Researcher: The target is phosphoglycolate phosphatase from Enterococcus.

Target sequence: MFDSYIWDFDGTLFDTYPIMLDSMMKALEDRQVVADPKAVYRLLKEKSSKALTEKYHLDFREFSDDFHQYETLDTRQPVTFDHVYDTLTQLKQQGSKHYILTHRTIASTRELLVKEGMLEFLKKTLGAWHSSSSLPTALS

Starting minibinder: NSKDLRPYINGEEVASALIEARDGVITFTITVKDKNYSKDDFAKKLRENGVPYRIDGNSVVVKASDEKTMDGLFDAMNEMIEDIAAQ

The predicted pose of the binder on its target:
Amino acid sequence: MFDSYIWDFDGTLFDTYPIMLDSMMKALEDRQVVADPKAVYRLLKEKSSKALTEKYHLDFREFSDDFHQYETLDTRQPVTFDHVYDTLTQLKQQGSKHYILTHRTIASTRELLVKEGMLEFLKKTLGAWHSSSSLPTALS
Amino acid sequence: NSKDLRPYINGEEVASALIEARDGVITFTITVKDKNYSKDDFAKKLRENGVPYRIDGNSVVVKASDEKTMDGLFDAMNEMIEDIAAQ
């Protein structure tokens, strides 16, 4: 039986949202938009960056380019959440295959995985695909 | 259990994917939305990567229950994004 897991990378395997949120808040400030960071975070987690641009009447392409540039300039590195490494180790020992969905580039995602020693756990990455909710999934 | 994915290139939504896991099978329903890249172009990528598929209206449907199909599907989806971005 093929056992596979398809994971969201952002906010599930790696704590990427603090940097993303800070970058988005800077892009909002550039546009003189006053927004509560908690509301922005909630909208980003529950829906999408597209929904955020719709709420604040922003051009999606321009806003996205600007906050991604701020993300590139941020010197912090996202790290895994507690127990993620151990969980993936246990599941791999049971023979499961693990796949990643991320809006990040494949190269950026692999770099983070290498730094945490996690690249070997993961079979394939689907990059540049934005997800609106966490993927649960066990197959058996 | 399902997931809805939407890739954007240059601010435009170029495709969507609905991913559903049921009874040991993961079903991907993929709609190509780009003006210059068709579902037939994507179907060709699936064939080149050894991925069985069917056409359902405007969508391409892949049922994955093995590693070969999952790997090939991920490769085809990534190649589609690369091809669209290079246009």

Modeller: All structures and outcomes here are computed rather than measured, with each effect judged by comparing predicted interfaces.

Researcher: The binder's P7, in its first strand, rests on target W129. Its N78, in the second helix, contacts target I106 and L126 and hydrogen-bonds to the backbone of T125 and G127. Are P7I and N78Y together a good idea for binding?

Modeller: A bad idea: predicted binding drops sharply, and no reliable pose emerges. Tyrosine may be too bulky to keep asparagine's backbone bonds, but the two mutations' effects can't be separated.

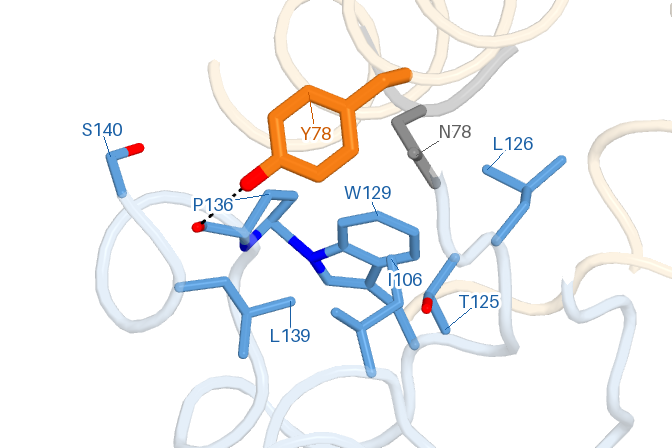
N78Y near target I106, T125 and L126, with the old side chain gray, the new one orange and target residues blue. Each close-up shows one of several predicted models, with close polar atoms joined by dashes; the text follows the consensus of the predictions, so the two can differ.

Researcher: Binder loop residue N10 just grazes target R61. Is N10W bad news?

Modeller: Yes, predicted binding is far weaker, again with no dependable placement. The loop may not accommodate a large ring in place of a small polar group.

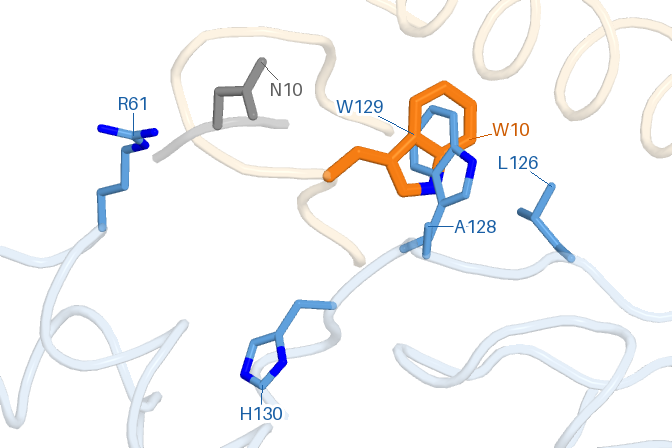
N10W laid onto the earlier design's pose, with target R61, W129 and H130.

Researcher: A15, in the binder's second strand, lightly touches target W129. Does A15R bring stronger binding?

Modeller: No, modelled binding weakens. Arginine does lie against W129, but binder L5 loses that tryptophan, and binder K3 loses its salt bridge to target D8. The long side chain may displace the first strand.

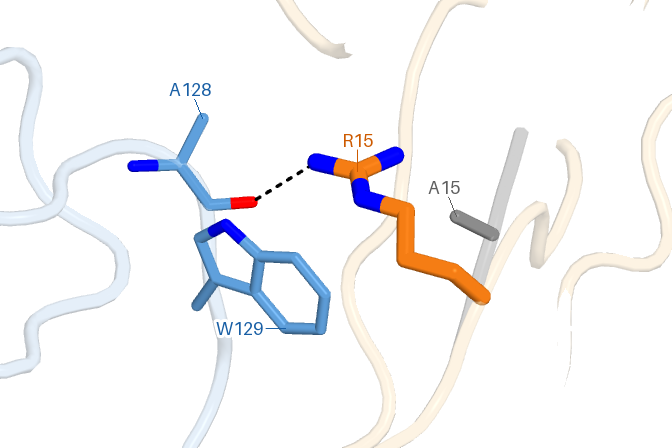
A15R beside target A128 and W129.

Researcher: Binder G11, in a loop, brushes target F60 and R61. Good idea or bad to make G11S?

Modeller: Bad, with a large predicted loss. The pose shifts, serine finds no lasting contact, and binder L5 comes away from target L101 and W129. Glycine allows backbone angles that other residues resist, and this loop may need them.

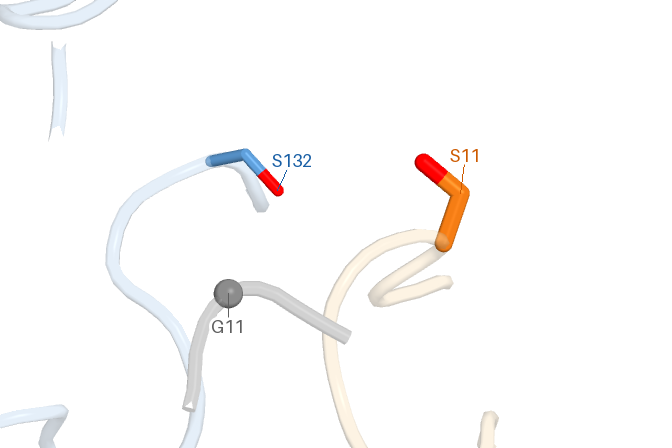
G11S near target S132, with the old binder laid onto the new pose.

Researcher: L73, in the binder's second helix, has no consistent contact with the target. Does L73V hurt?

Modeller: No, it is predicted to help, and this variant becomes the working design. Valine doesn't engage the target either, though binder I19 now meets target L101. The smaller side chain might let helix and sheet settle differently, but the contacts offer no direct explanation.

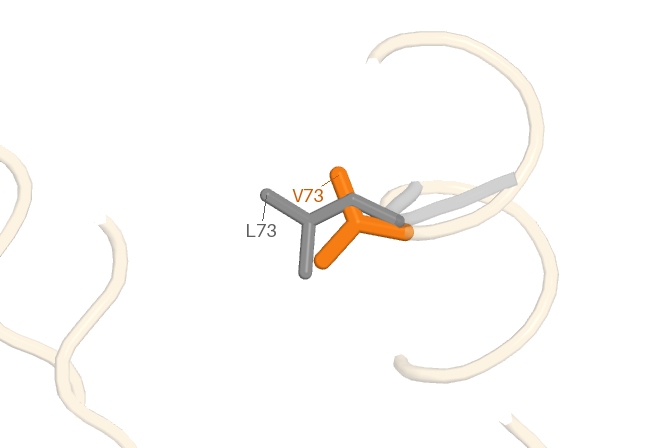
L73V, with no target residue close enough to draw.

Researcher: The binder's N1 also lacks a stable contact. Does N1D bind more strongly than the working design?

Modeller: No, the two are predicted to bind about equally, so N1 stays. Aspartate only skims target T137, probably too loosely for its charge to matter.

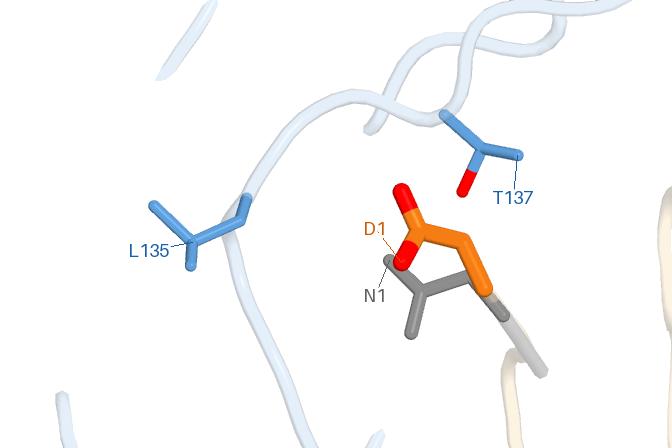
N1D near target L135 and T137.

Researcher: Back to binder P7, lying on target W129. Is P7K a good idea?

Modeller: It is: predicted affinity rises, and the working design takes it on. Lysine keeps the W129 contact and adds hydrogen bonds to the backbone of target G127 and A128. Proline has no hydrogen-bond donor, whereas lysine can lay its carbon chain along a ring and still reach carbonyls, which plausibly explains the gain.

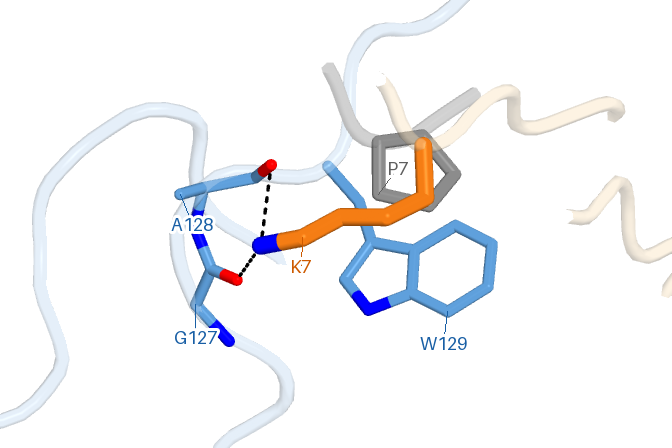
P7K with target G127, A128 and W129.

Researcher: Binder A17, in the second strand, now only grazes target W129, and loop residue G24 grazes target F2. Are A17E and G24S bad news?

Modeller: Yes, the computed loss is large and the binder adopts a different pose. Glutamate holds no contact, while serine remains at the fringe of F2. A charge near a hydrophobic surface or the loss of a flexible glycine could each be responsible.

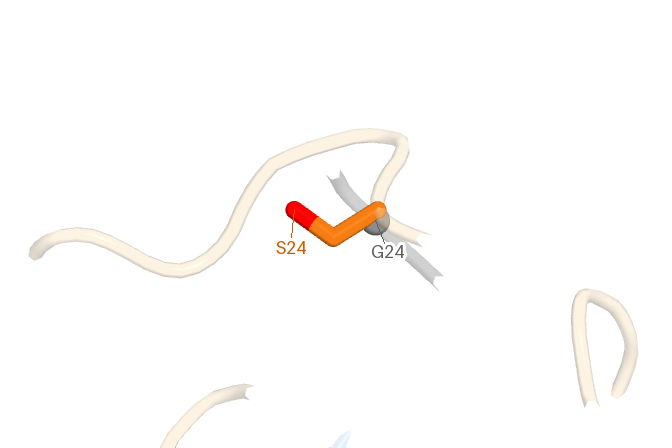
G24S, with no target residue near enough to show.

Researcher: Binder D4 pairs backbone to backbone with target S132, and I26, in the third strand, sits against target I6. Do D4R and I26Y strengthen binding?

Modeller: Yes, stronger binding is predicted, and both enter the working design. Arginine retains the backbone pairing. Tyrosine spreads over target F2, S4, I6 and L139, hydrogen-bonding to the S4 side chain and the backbone of S4 and L139. Binder K3 also gains a bond to the target's S133 backbone. The tyrosine looks persuasive, but this variant can't assign credit to either mutation.

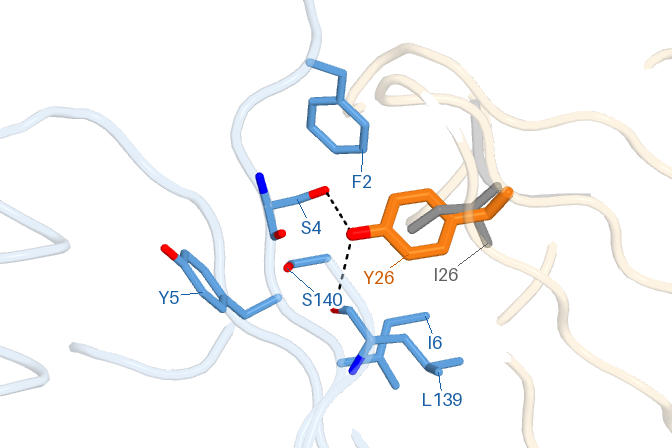
I26Y among target F2, S4, I6 and L139.

Researcher: E67, in the binder's second helix, touches target F2 and forms salt bridges with K97 and K123. Good move or bad, E67Y?

Modeller: Bad; expected binding drops. Tyrosine keeps those neighbours and bonds to the backbone of target D3, but the salt bridges are gone. A negative charge seems to suit these lysines better than a ring does.

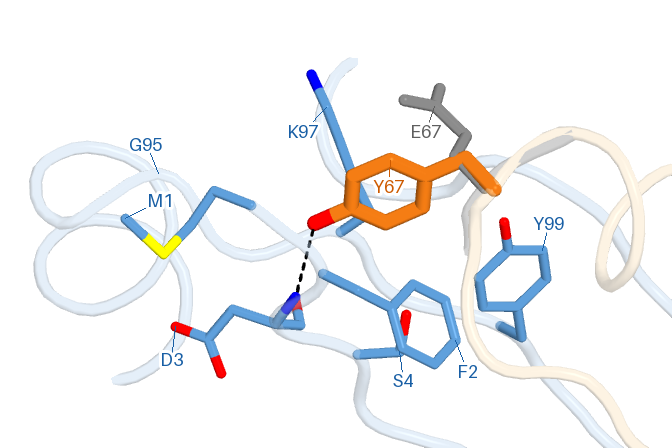
E67Y with target F2, D3 and K97.

Researcher: Binder Y8 lies against target K50, F60 and H130. Binder D71, in the second helix, hydrogen-bonds to target Y99, forms a salt bridge with K123 and touches K124. Do Y8F and D71L do harm?

Modeller: Yes, a great deal in the prediction. Phenylalanine keeps the same partners, while leucine touches Y99, K123 and K124 without the polar bonds. That makes D71L the likelier cause, though Y8's missing hydroxyl could contribute.

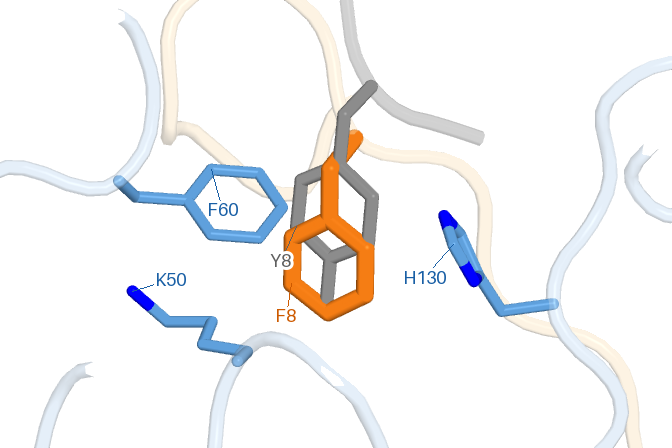
Y8F against target K50, F60 and H130.

Researcher: Binder A21, in the second strand, contacts target L139, and M77, in the second helix, covers L126 and W129. Is binding stronger with A21L and M77A?

Modeller: No, it is predicted to weaken. Leucine meets target S140 instead, alanine scarcely reaches L126, and binder K3 loses target P136 and L139. Removing methionine probably leaves a hydrophobic gap, but the larger residue at 21 may also disturb the target's tail.

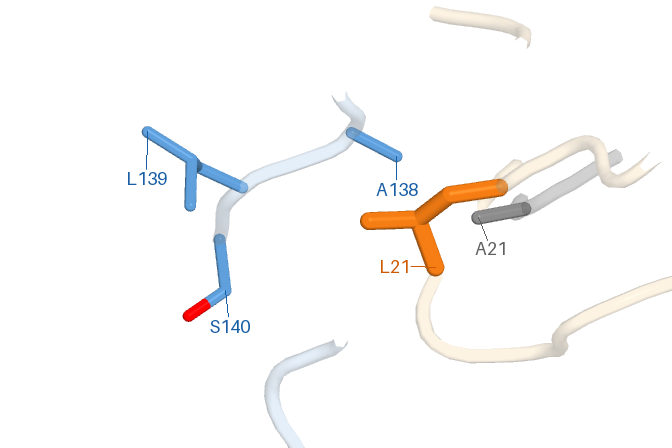
A21L beside target A138, L139 and S140.

Researcher: Binder L5 nestles against target L101, W129 and S131, and Y26 spans F2, S4, I6 and L139. Is it a good idea to combine L5V with the reversal Y26I?

Modeller: No, modelled affinity falls. Valine keeps leucine's partners and adds target H130, while isoleucine touches only I6. Either the reduced contact at 26 or a poorer fit of the shorter valine could explain it.

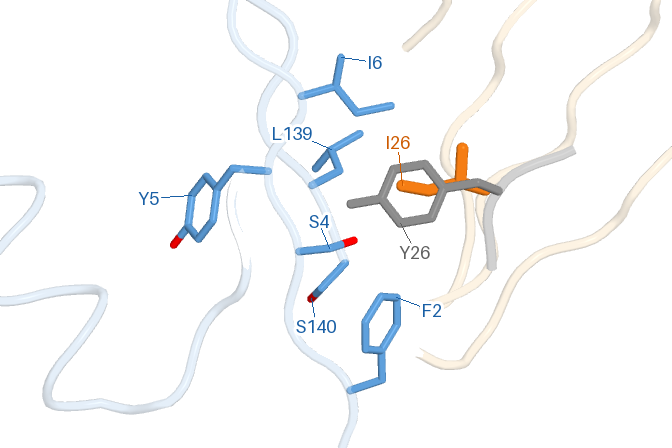
Y26I with target F2, S4, I6 and L139.

Researcher: Binder N1 now brushes the target's tail around P136 and L139. M70, in the second helix, contacts target F2, I6 and Y99. Are N1A and M70L bad news?

Modeller: Yes, predicted binding declines. Alanine only grazes L139, and leucine keeps F2 and Y99 but misses I6. Methionine's longer, unbranched chain may reach further into this patch, although N1A's share is unknown.

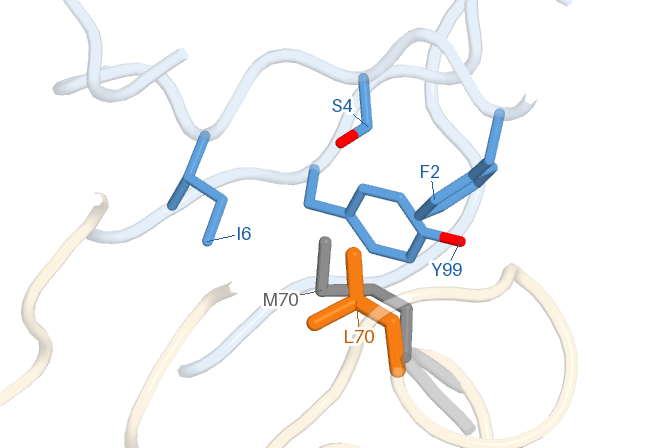
M70L with target F2, I6 and Y99.

Researcher: F74, on that same helix, touches target I6, Y99, K124, T125 and L126. Does F74I improve on the working design?

Modeller: No, computed binding is weaker. Isoleucine loses I6 and T125. It is still hydrophobic, so the site probably needs the reach and breadth of the ring to cover these target strands.

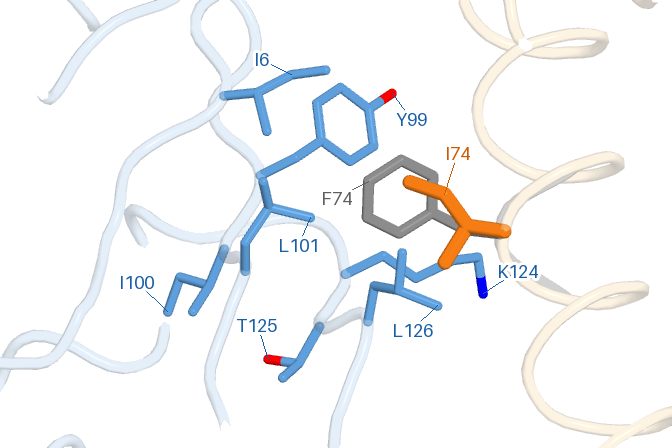
F74I among target I6, Y99, K124, T125 and L126.

Researcher: Binder Y26 has its contacts with target F2, S4, I6 and L139, hydrogen bonds included. Good idea or bad, Y26T alone?

Modeller: Neither, really. Predicted binding holds steady, and Y26 stays. Threonine merely skims S4 and I6, so tyrosine's broad contacts appear dispensable. Binder K7 regains a bond to the target's G127 backbone and binder A21 reaches target S140, which might compensate. This also cautions against crediting I26Y for the earlier gain, or blaming Y26I for the later loss.

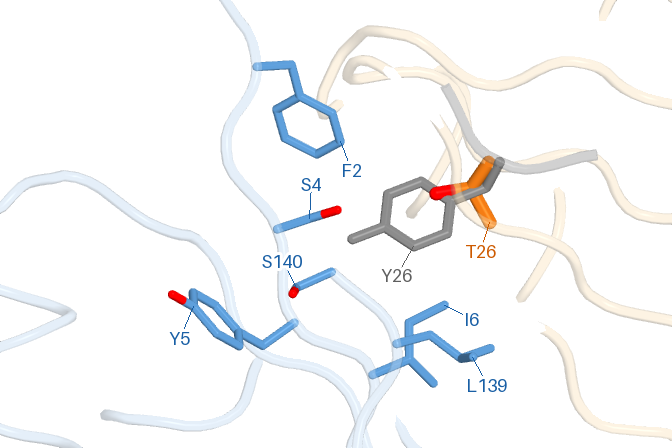
Y26T near target S4, I6 and L139.

Researcher: Binder D71 bonds to target Y99 and K123 and touches K124. Is D71Y, by itself, bad news?

Modeller: Yes, expected binding falls. Tyrosine leans on Y99 and K123, but the hydrogen bond and salt bridge disappear, as they do with leucine. Both variants suggest that this site favors a small acid over nonpolar contact.

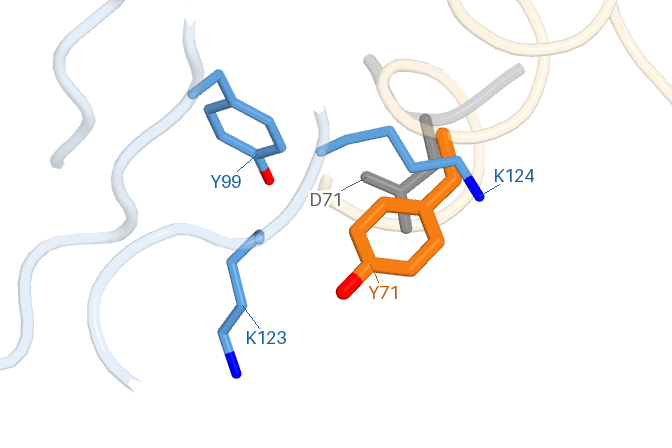
D71Y with target Y99, K123 and K124.

Researcher: Binder Y26 hydrogen-bonds to target S4 and L139 while its ring lies on F2 and I6. Does Y26F give stronger binding?

Modeller: No, it is predicted to match the working design, which is unchanged. Phenylalanine keeps the packing and adds target S140 but makes no hydrogen bonds. As with threonine, those bonds seem to add little.

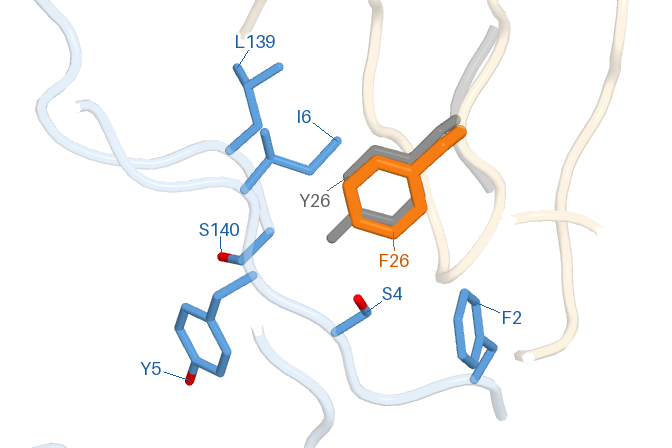
Y26F among target F2, S4, I6, L139 and S140.

Researcher: Which design comes out best overall?

Modeller: The one carrying D4R, P7K, I26Y and L73V. It has a confidently modelled interface and is predicted to bind far better than the start.

Final sequence: NSKRLRKYINGEEVASALIEARDGVYTFTITVKDKNYSKDDFAKKLRENGVPYRIDGNSVVVKASDEKTMDGVFDAMNEMIEDIAAQ

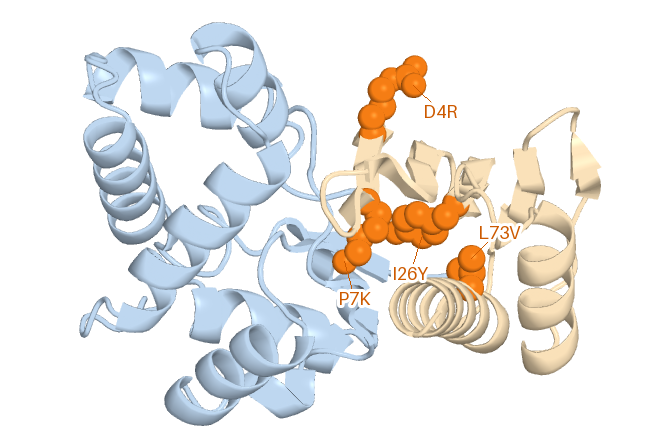
The whole final complex, with the target pale blue, the binder pale orange and side chains that differ from the start as orange spheres.

Researcher: What does this target want from a binder?

Modeller: The predictions favor a strand and a helix working together. In the strand, binder R4 and R6 pair with the backbone of target S132 and H130, K3 forms a salt bridge with target D8, and Y8 rests on target K50 and F60. Lysine at binder position 7 is favored over proline, lying on target W129 and bonding to the backbone beside it. Binder L5, M77 and I81 add hydrophobic contact with that tryptophan.

On the helix, the predictions favor a broad aromatic at 74 and acids at 67 and 71, facing target K97, K123 and Y99. The methionines at 70 and 77 and the asparagine at 78 look worth keeping, though they change only in paired mutations. Valine is favored over leucine at 73, away from the target, while position 26 accepts tyrosine, phenylalanine or threonine.

They disfavor bulky residues at binder positions 10 and 15, serine in place of G11, and trading the helix's salt bridges for rings, even where a ring adds contact.